The target is a superfamily II DNA and RNA helicase from Vibrio caribbeanicus. The site, addressed here by a nanobody, spans two helices and their adjoining loops.

Target sequence: MERNFFGQTTTPSSNILVPSLTGFVFDNHVLRHLADKSRQKQWILFTAECQRPCTEQLEYFQIHCDKIIQIKASQTKNEFEVASQAILSGNASTVVASENLTKYERGSLKRLGRKIGCEVFFISARKNTIH

Starting nanobody, the first baseline: QVQLAESGGGLVQPGGSLRLSCSASGGISEDDLVGWYRQAPGKQRELVASIEPAPSDETNYADSVKGRFTISRDNVEKRVYLEMNNLKPEDTAVYYCNAVREAGLYWGQGTQVTVSS

The predicted pose of the binder on its target:
Amino acid sequence: MERNFFGQTTTPSSNILVPSLTGFVFDNHVLRHLADKSRQKQWILFTAECQRPCTEQLEYFQIHCDKIIQIKASQTKNEFEVASQAILSGNASTVVASENLTKYERGSLKRLGRKIGCEVFFISARKNTIH
Amino acid sequence: QVQLAESGGGLVQPGGSLRLSCSASGGISEDDLVGWYRQAPGKQRELVASIEPAPSDETNYADSVKGRFTISRDNVEKRVYLEMNNLKPEDTAVYYCNAVREAGLYWGQGTQVTVSS
Repeated sequence: MERNFFGQTTTPSSNILVPSLTGFVFDNHVLRHLADKSRQKQWILFTAECQRPCTEQLEYFQIHCDKIIQIKASQTKNEFEVASQAILSGNASTVVASENLTKYERGSLKRLGRKIGCEVFFISARKNTIH
Repeated sequence: QVQLAESGGGLVQPGGSLRLSCSASGGISEDDLVGWYRQAPGKQRELVASIEPAPSDETNYADSVKGRFTISRDNVEKRVYLEMNNLKPEDTAVYYCNAVREAGLYWGQGTQVTVSS
């Protein structure tokens, strides 16, 4: 089947608007993993700092969005604390957290996830920021 | 149950130094990921320093403490240290040790550091 990206066929390049940095938070590889995990009994948990896949991505990859829970932000716990608790709960097949976490924190969560059997992904933060 | 314990906090004058120590039941292993966090009243905990497990032993620091703080691991004593030099009033906080060990992620109870004239 030919791809059709909403009339982006042979538009002259001189008038092409350059997409913002906001359009490609999720790799297809990540979306396929979310689709696979959304068929399991366990939850897919997103931290409050994360963007969610858009409706079109959910439909195209057949991701069961009723398996996705976005955890509310906490005034007393930082994202690292929230994500670690989500992994340790045993209720999640997948935890998605933001790239605002430090290298140490991302390493800690991946290591914890491997031992618990919870996949951990890191993506751009919910707000568009420069850099 | 693993318990981390911090020691070495206290009251110091600006420009002073303190050395914090983190220990665990059975000792801290060279394979543990270890970080030091601090929490000022009304704020969330923030990472100030970390050390990766062997063989990397790579250290990382928050910008606010670079050049003043040094994290290190002693594999004989099985402890991790935070050397804090040229302390400033904004360094006042409860300092926590964090470690990933086996299937757990653990925090200590914290040690108070107060920098005041």

Numbering is sequential along each chain and follows no antibody scheme. All structures and changes in binding are computed predictions, not laboratory measurements.

The target offers aromatic Phe80 and Tyr104 and aliphatic Leu112, alongside charged Glu81, Lys103, Glu105, Arg111 and Lys115. The nanobody meets them with its framework and its three variable loops, CDR1 to CDR3.

## Step 1: Positions 34 and 35

The CDR1 pair p.Val34Leu + p.Gly35Pro is predicted to leave binding about the same. Proline rests against target Tyr104, where glycine made a backbone hydrogen bond, while position 34 loses its faint contact. CDR3 gains contacts as CDR1 lets go of target Arg111, so gains and losses may cancel. Neither replacement is kept.

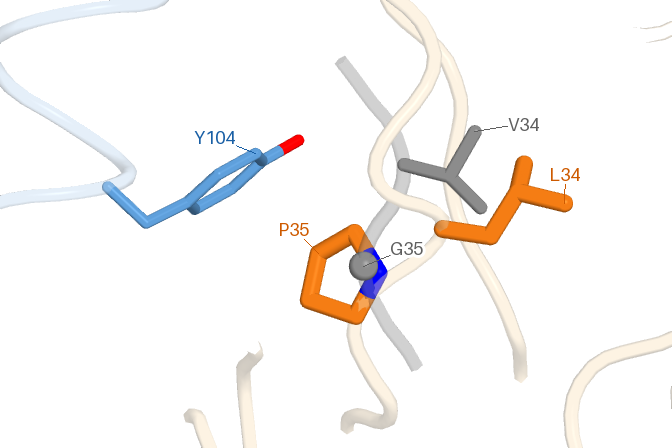
The pair p.Val34Leu + p.Gly35Pro beside target Tyr104, with old side chains gray, new ones orange and target residues blue. Dashes in these pictures mark polar contacts in a single prediction; only those that persist from model to model count as bonds in the text.

## Step 2: Position 104

In CDR3, p.Gly104Leu is predicted to diminish binding sharply. The glycine only grazes target Leu112, and with leucine the nanobody cannot be placed reliably. The loop may need glycine's small size or backbone freedom. The baseline stays.

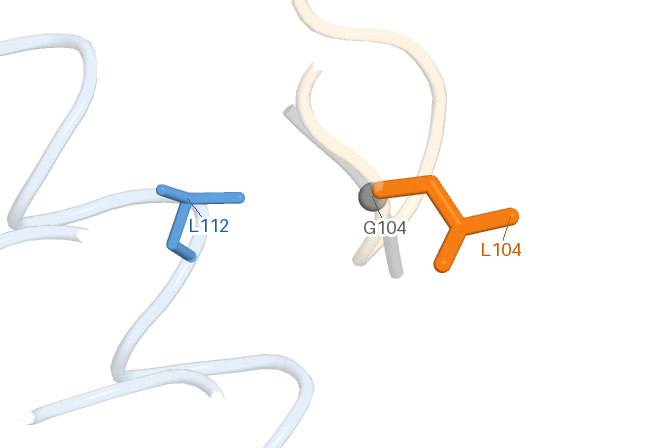
Replacement p.Gly104Leu beside target Leu112.

## Step 3: Position 102

Predicted binding diminishes with p.Glu102Trp in CDR3, which is dropped. Like glutamate, tryptophan only brushes target Lys115, so its large ring apparently finds little to cover. Elsewhere, binder Leu33 shifts from target Arg111 to Ser108.

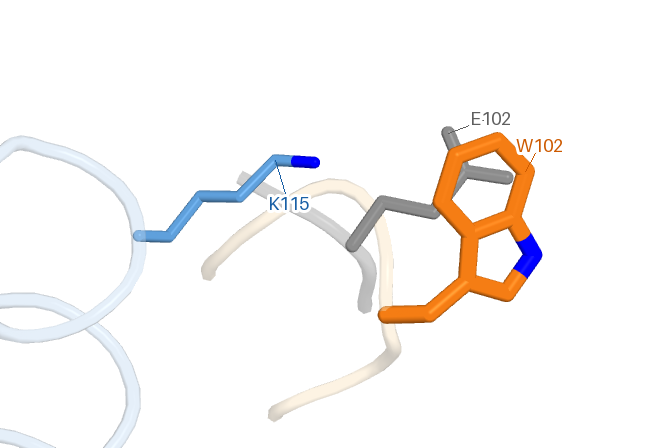
Replacement p.Glu102Trp with target Lys115.

## Step 4: Position 104

The replacement p.Gly104Phe is predicted to diminish binding greatly and is discarded. Glycine's light touch on target Leu112 gives way to an uncertain complex, as it did with leucine. A nearby hydrophobic residue does not guarantee room for a hydrophobic partner.

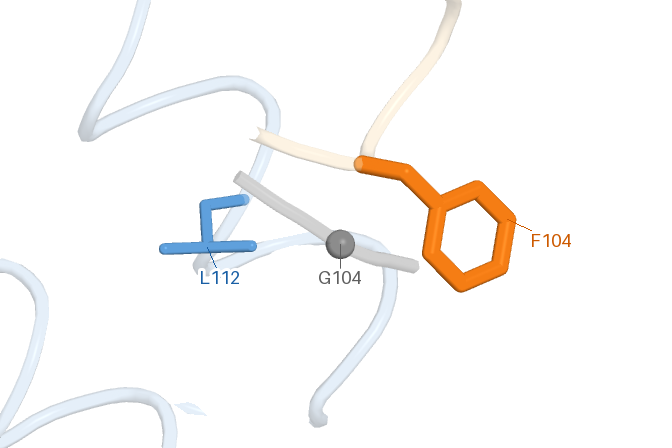
Replacement p.Gly104Phe near target Leu112.

## Step 5: Position 98

With p.Asn98Asp in CDR3, modelled binding diminishes steeply. Asparagine hydrogen-bonds to target Tyr104 through both backbone and side chain, whereas the variant has no dependable placement. Aspartate is similar in shape but swaps a hydrogen-bond donor for a negative charge, probably costly against this aromatic surface. Asparagine stays.

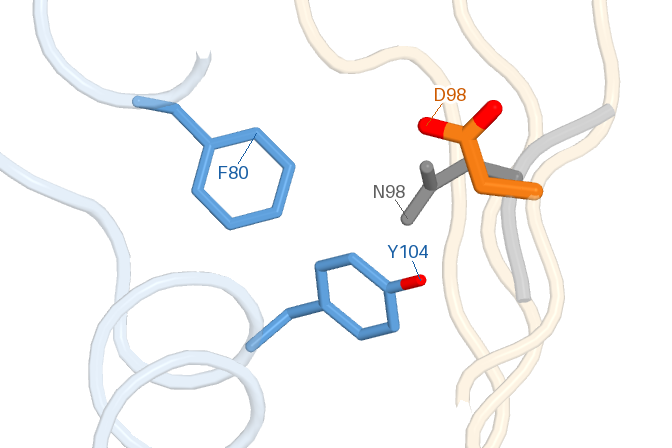
Replacement p.Asn98Asp, laid onto the baseline's pose, with target Phe80 and Tyr104.

## Step 6: Positions 34 and 104

Together, p.Val34Pro + p.Gly104Ala are predicted to diminish binding severely. The original residues lie at the fringes of target Tyr104 and Leu112, respectively, and the variant yields no trustworthy complex. Both replacements restrict the backbone, so either could be responsible, and neither is carried forward.

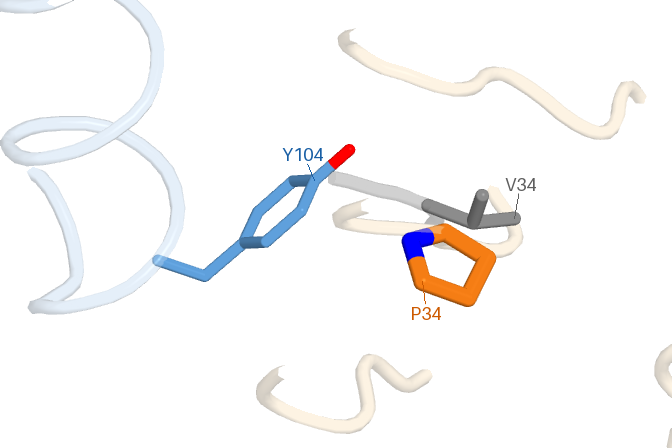
Replacement p.Val34Pro beside target Tyr104.

## Step 7: Position 31

In CDR1, p.Asp31Thr makes little difference to predicted binding and is not adopted. The backbone hydrogen bond to target Arg111 fades to a marginal contact, and binder Leu33 also leaves that arginine. These links appear dispensable.

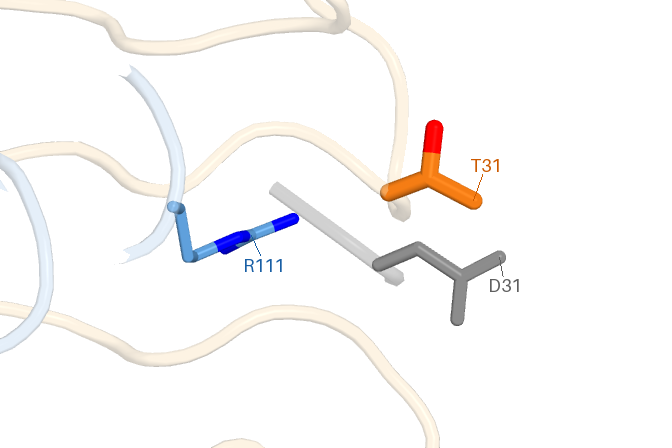
Replacement p.Asp31Thr with target Arg111.

## Step 8: Position 35

Binding is predicted to diminish drastically with p.Gly35Leu, so the baseline stands. Glycine's backbone hydrogen-bonds to target Tyr104, while the leucine variant cannot be positioned with confidence. Since compact proline is tolerated in step 1, crowding is a likelier cause than loss of that bond.

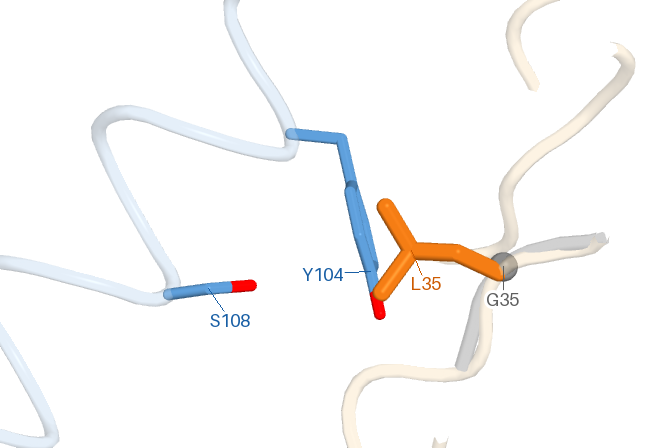
Replacement p.Gly35Leu, laid onto the baseline's pose, with target Tyr104 and Ser108.

## Step 9: Position 53

The CDR2 replacement p.Pro53Val is predicted to boost binding and enters the baseline. Both residues merely skim target Arg111, and binder Glu52 loses its salt bridge to target Lys103. The contacts do not explain the gain, though removing proline's rigid ring may let the loop relax.

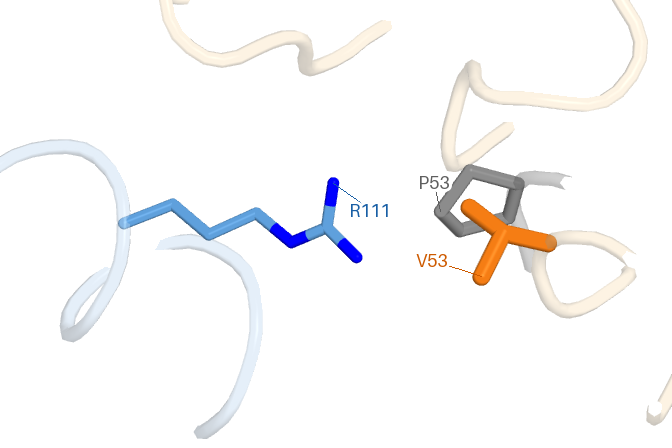
Replacement p.Pro53Val near target Arg111.

## Step 10: Positions 53 and 57

Also in CDR2, p.Val53Gly + p.Asp57Asn boosts predicted binding, and both are carried forward. Position 53 gives up its slight contact with target Arg111, and position 57 has no stable partner before or after. Loop flexibility or reduced negative charge might help, but neither replacement can be credited alone.

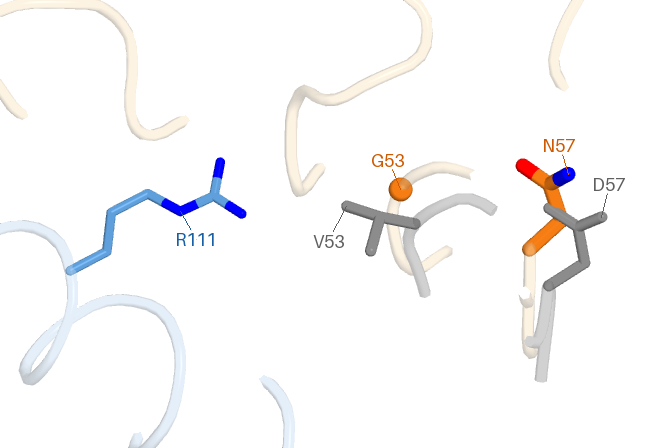
The pair p.Val53Gly + p.Asp57Asn with target Arg111.

## Step 11: Position 33

In CDR1, p.Leu33Ala is predicted to boost binding, giving a new baseline. Leucine lies against target Tyr104 and Arg111, and alanine keeps only the tyrosine. Binder Asp31 loses its backbone hydrogen bond to that arginine, while binder Val100 gains target Leu112 and Lys115. A smaller side chain may let CDR3 settle closer to the helix.

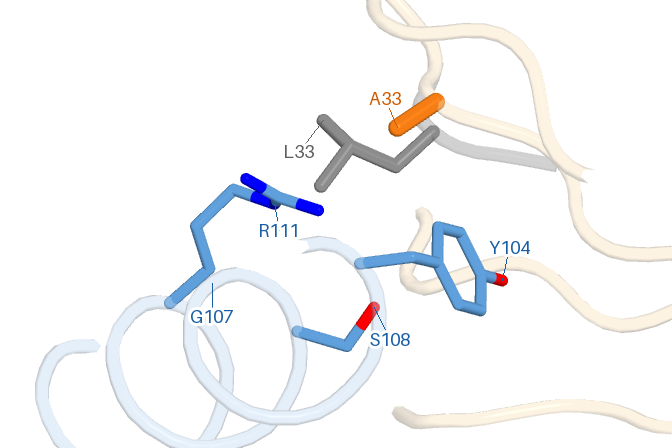
Replacement p.Leu33Ala with target Tyr104, Gly107, Ser108 and Arg111.

## Step 12: Position 33

With p.Ala33Asp, computed binding diminishes greatly, so alanine stays. Aspartate retains contact with target Tyr104 and adds a salt bridge to target Arg111. Other contacts form too, but binder Tyr37 leaves target Tyr104, and binder Asn98 loses both its backbone bond to that residue and its contact with target Phe80. The new charge pair apparently cannot repay disturbing the aromatic patch.

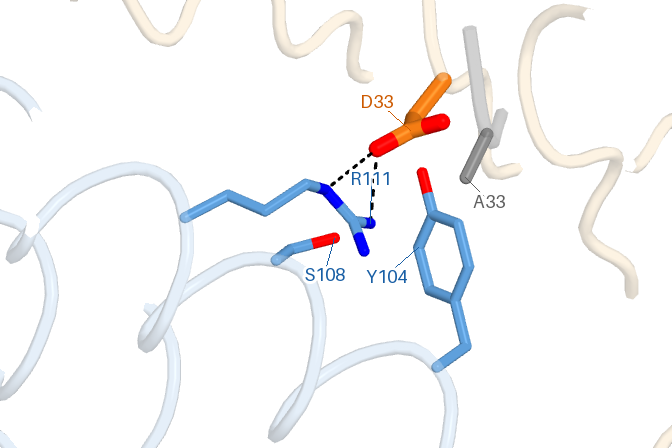
Replacement p.Ala33Asp with target Tyr104, Ser108 and Arg111.

## Step 13: Position 102

The charge reversal p.Glu102Lys is predicted to be roughly neutral and is not kept. A backbone hydrogen bond to target Lys115 becomes a glancing contact. Either charge seems acceptable here, and the result with tryptophan suggests an exposed position suited to flexible, polar residues.

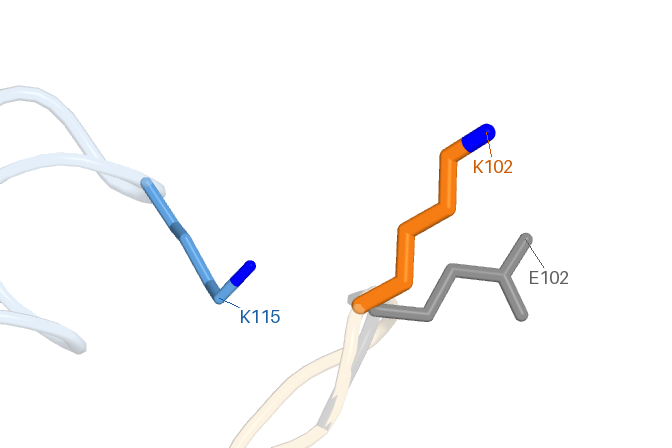
Replacement p.Glu102Lys beside target Lys115.

## Step 14: Positions 99 and 105

Predicted binding holds steady with p.Ala99Lys + p.Leu105Val in CDR3, and the baseline is unchanged. Position 99 remains marginal to target Tyr104. At binder position 105, valine keeps target Leu112 but trades Phe80 and Ser84 for Leu88. A new salt bridge from binder Glu102 to target Lys115 may help offset contacts lost by binder Tyr37 and Val100.

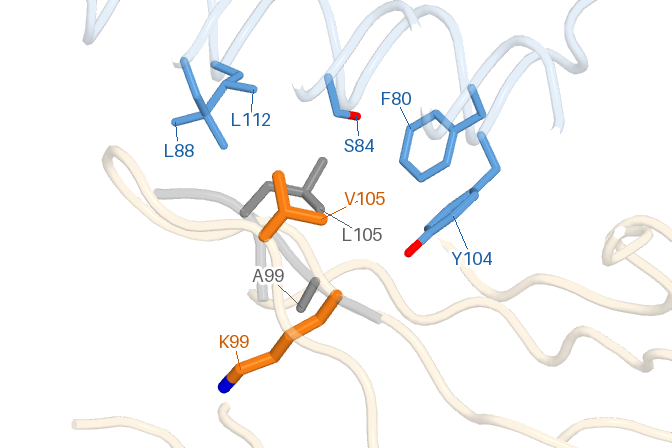
The pair p.Ala99Lys + p.Leu105Val with target Phe80, Ser84, Leu88, Tyr104 and Leu112.

## Step 15: Position 34

In CDR1, p.Val34Ile is expected to leave binding essentially unchanged and is set aside. Isoleucine, like valine, scarcely reaches target Tyr104, so the extra carbon seems to add nothing to the interface.

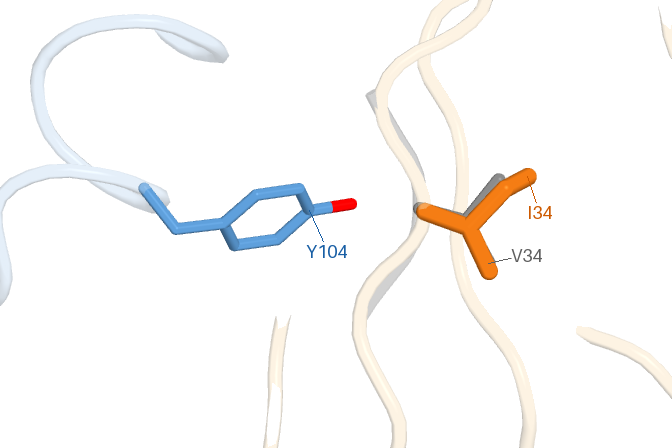
Replacement p.Val34Ile near target Tyr104.

## Step 16: Position 52

The CDR2 replacement p.Glu52Tyr is predicted to diminish binding and is dropped. Glutamate only skirts target Lys103, Tyr104 and Arg111, whereas tyrosine presses against the first two and hydrogen-bonds to the Tyr104 backbone. However, binder Val100 loses target Leu112, suggesting that the local gain compromises the fit of CDR3.

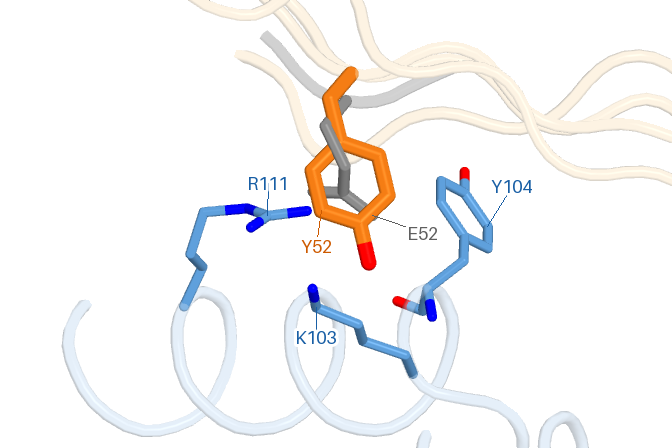
Replacement p.Glu52Tyr with target Lys103, Tyr104 and Arg111.

## What the predictions favor

The best design is the baseline from step 11, carrying p.Leu33Ala + p.Pro53Gly + p.Asp57Asn. Together these are predicted to boost binding greatly over the start, and the interface is modelled with confidence.

Final nanobody: QVQLAESGGGLVQPGGSLRLSCSASGGISEDDAVGWYRQAPGKQRELVASIEGAPSNETNYADSVKGRFTISRDNVEKRVYLEMNNLKPEDTAVYYCNAVREAGLYWGQGTQVTVSS

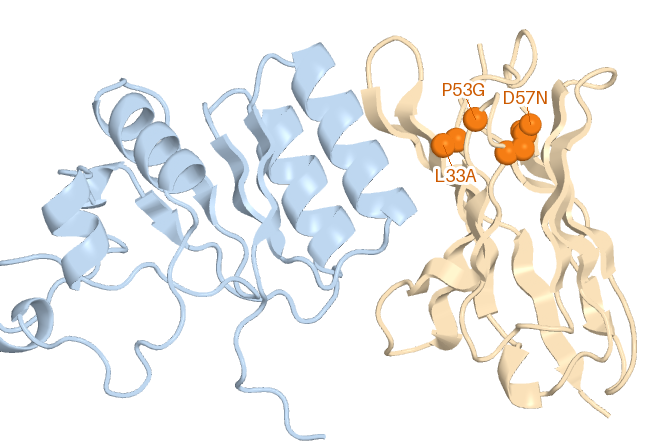
The whole final complex, with the target pale blue, the binder pale orange and side chains that differ from the start as orange spheres.

The predictions favor a close fit around target Tyr104 and Phe80. On the binder, that means small, uncharged residues at 33 and 35 and a neutral hydrogen-bonding amide at 98. Aliphatic Val100 and Leu105 extend the interface across target Leu112. Glycine is favored at binder position 104 and a charged residue at 102, while CDR2 fares best with Gly53 and Asn57 together.

Other binder contacts persist, though no step tests them. Tyr37, Leu47, Ser50 and Trp107 cover the target's aromatic patch, Gln44 and Arg45 hydrogen-bond to the target loop from Ser74 to Asn78, and Glu58 pairs with target Lys103.

The predictions argue against bulky residues at binder positions 35 and 104, aspartate at 33 or 98, proline at 53, tyrosine at 52 and tryptophan at 102. They also caution against adding a salt bridge or hydrogen bond at the expense of the fit around target Tyr104, Phe80 and Leu112.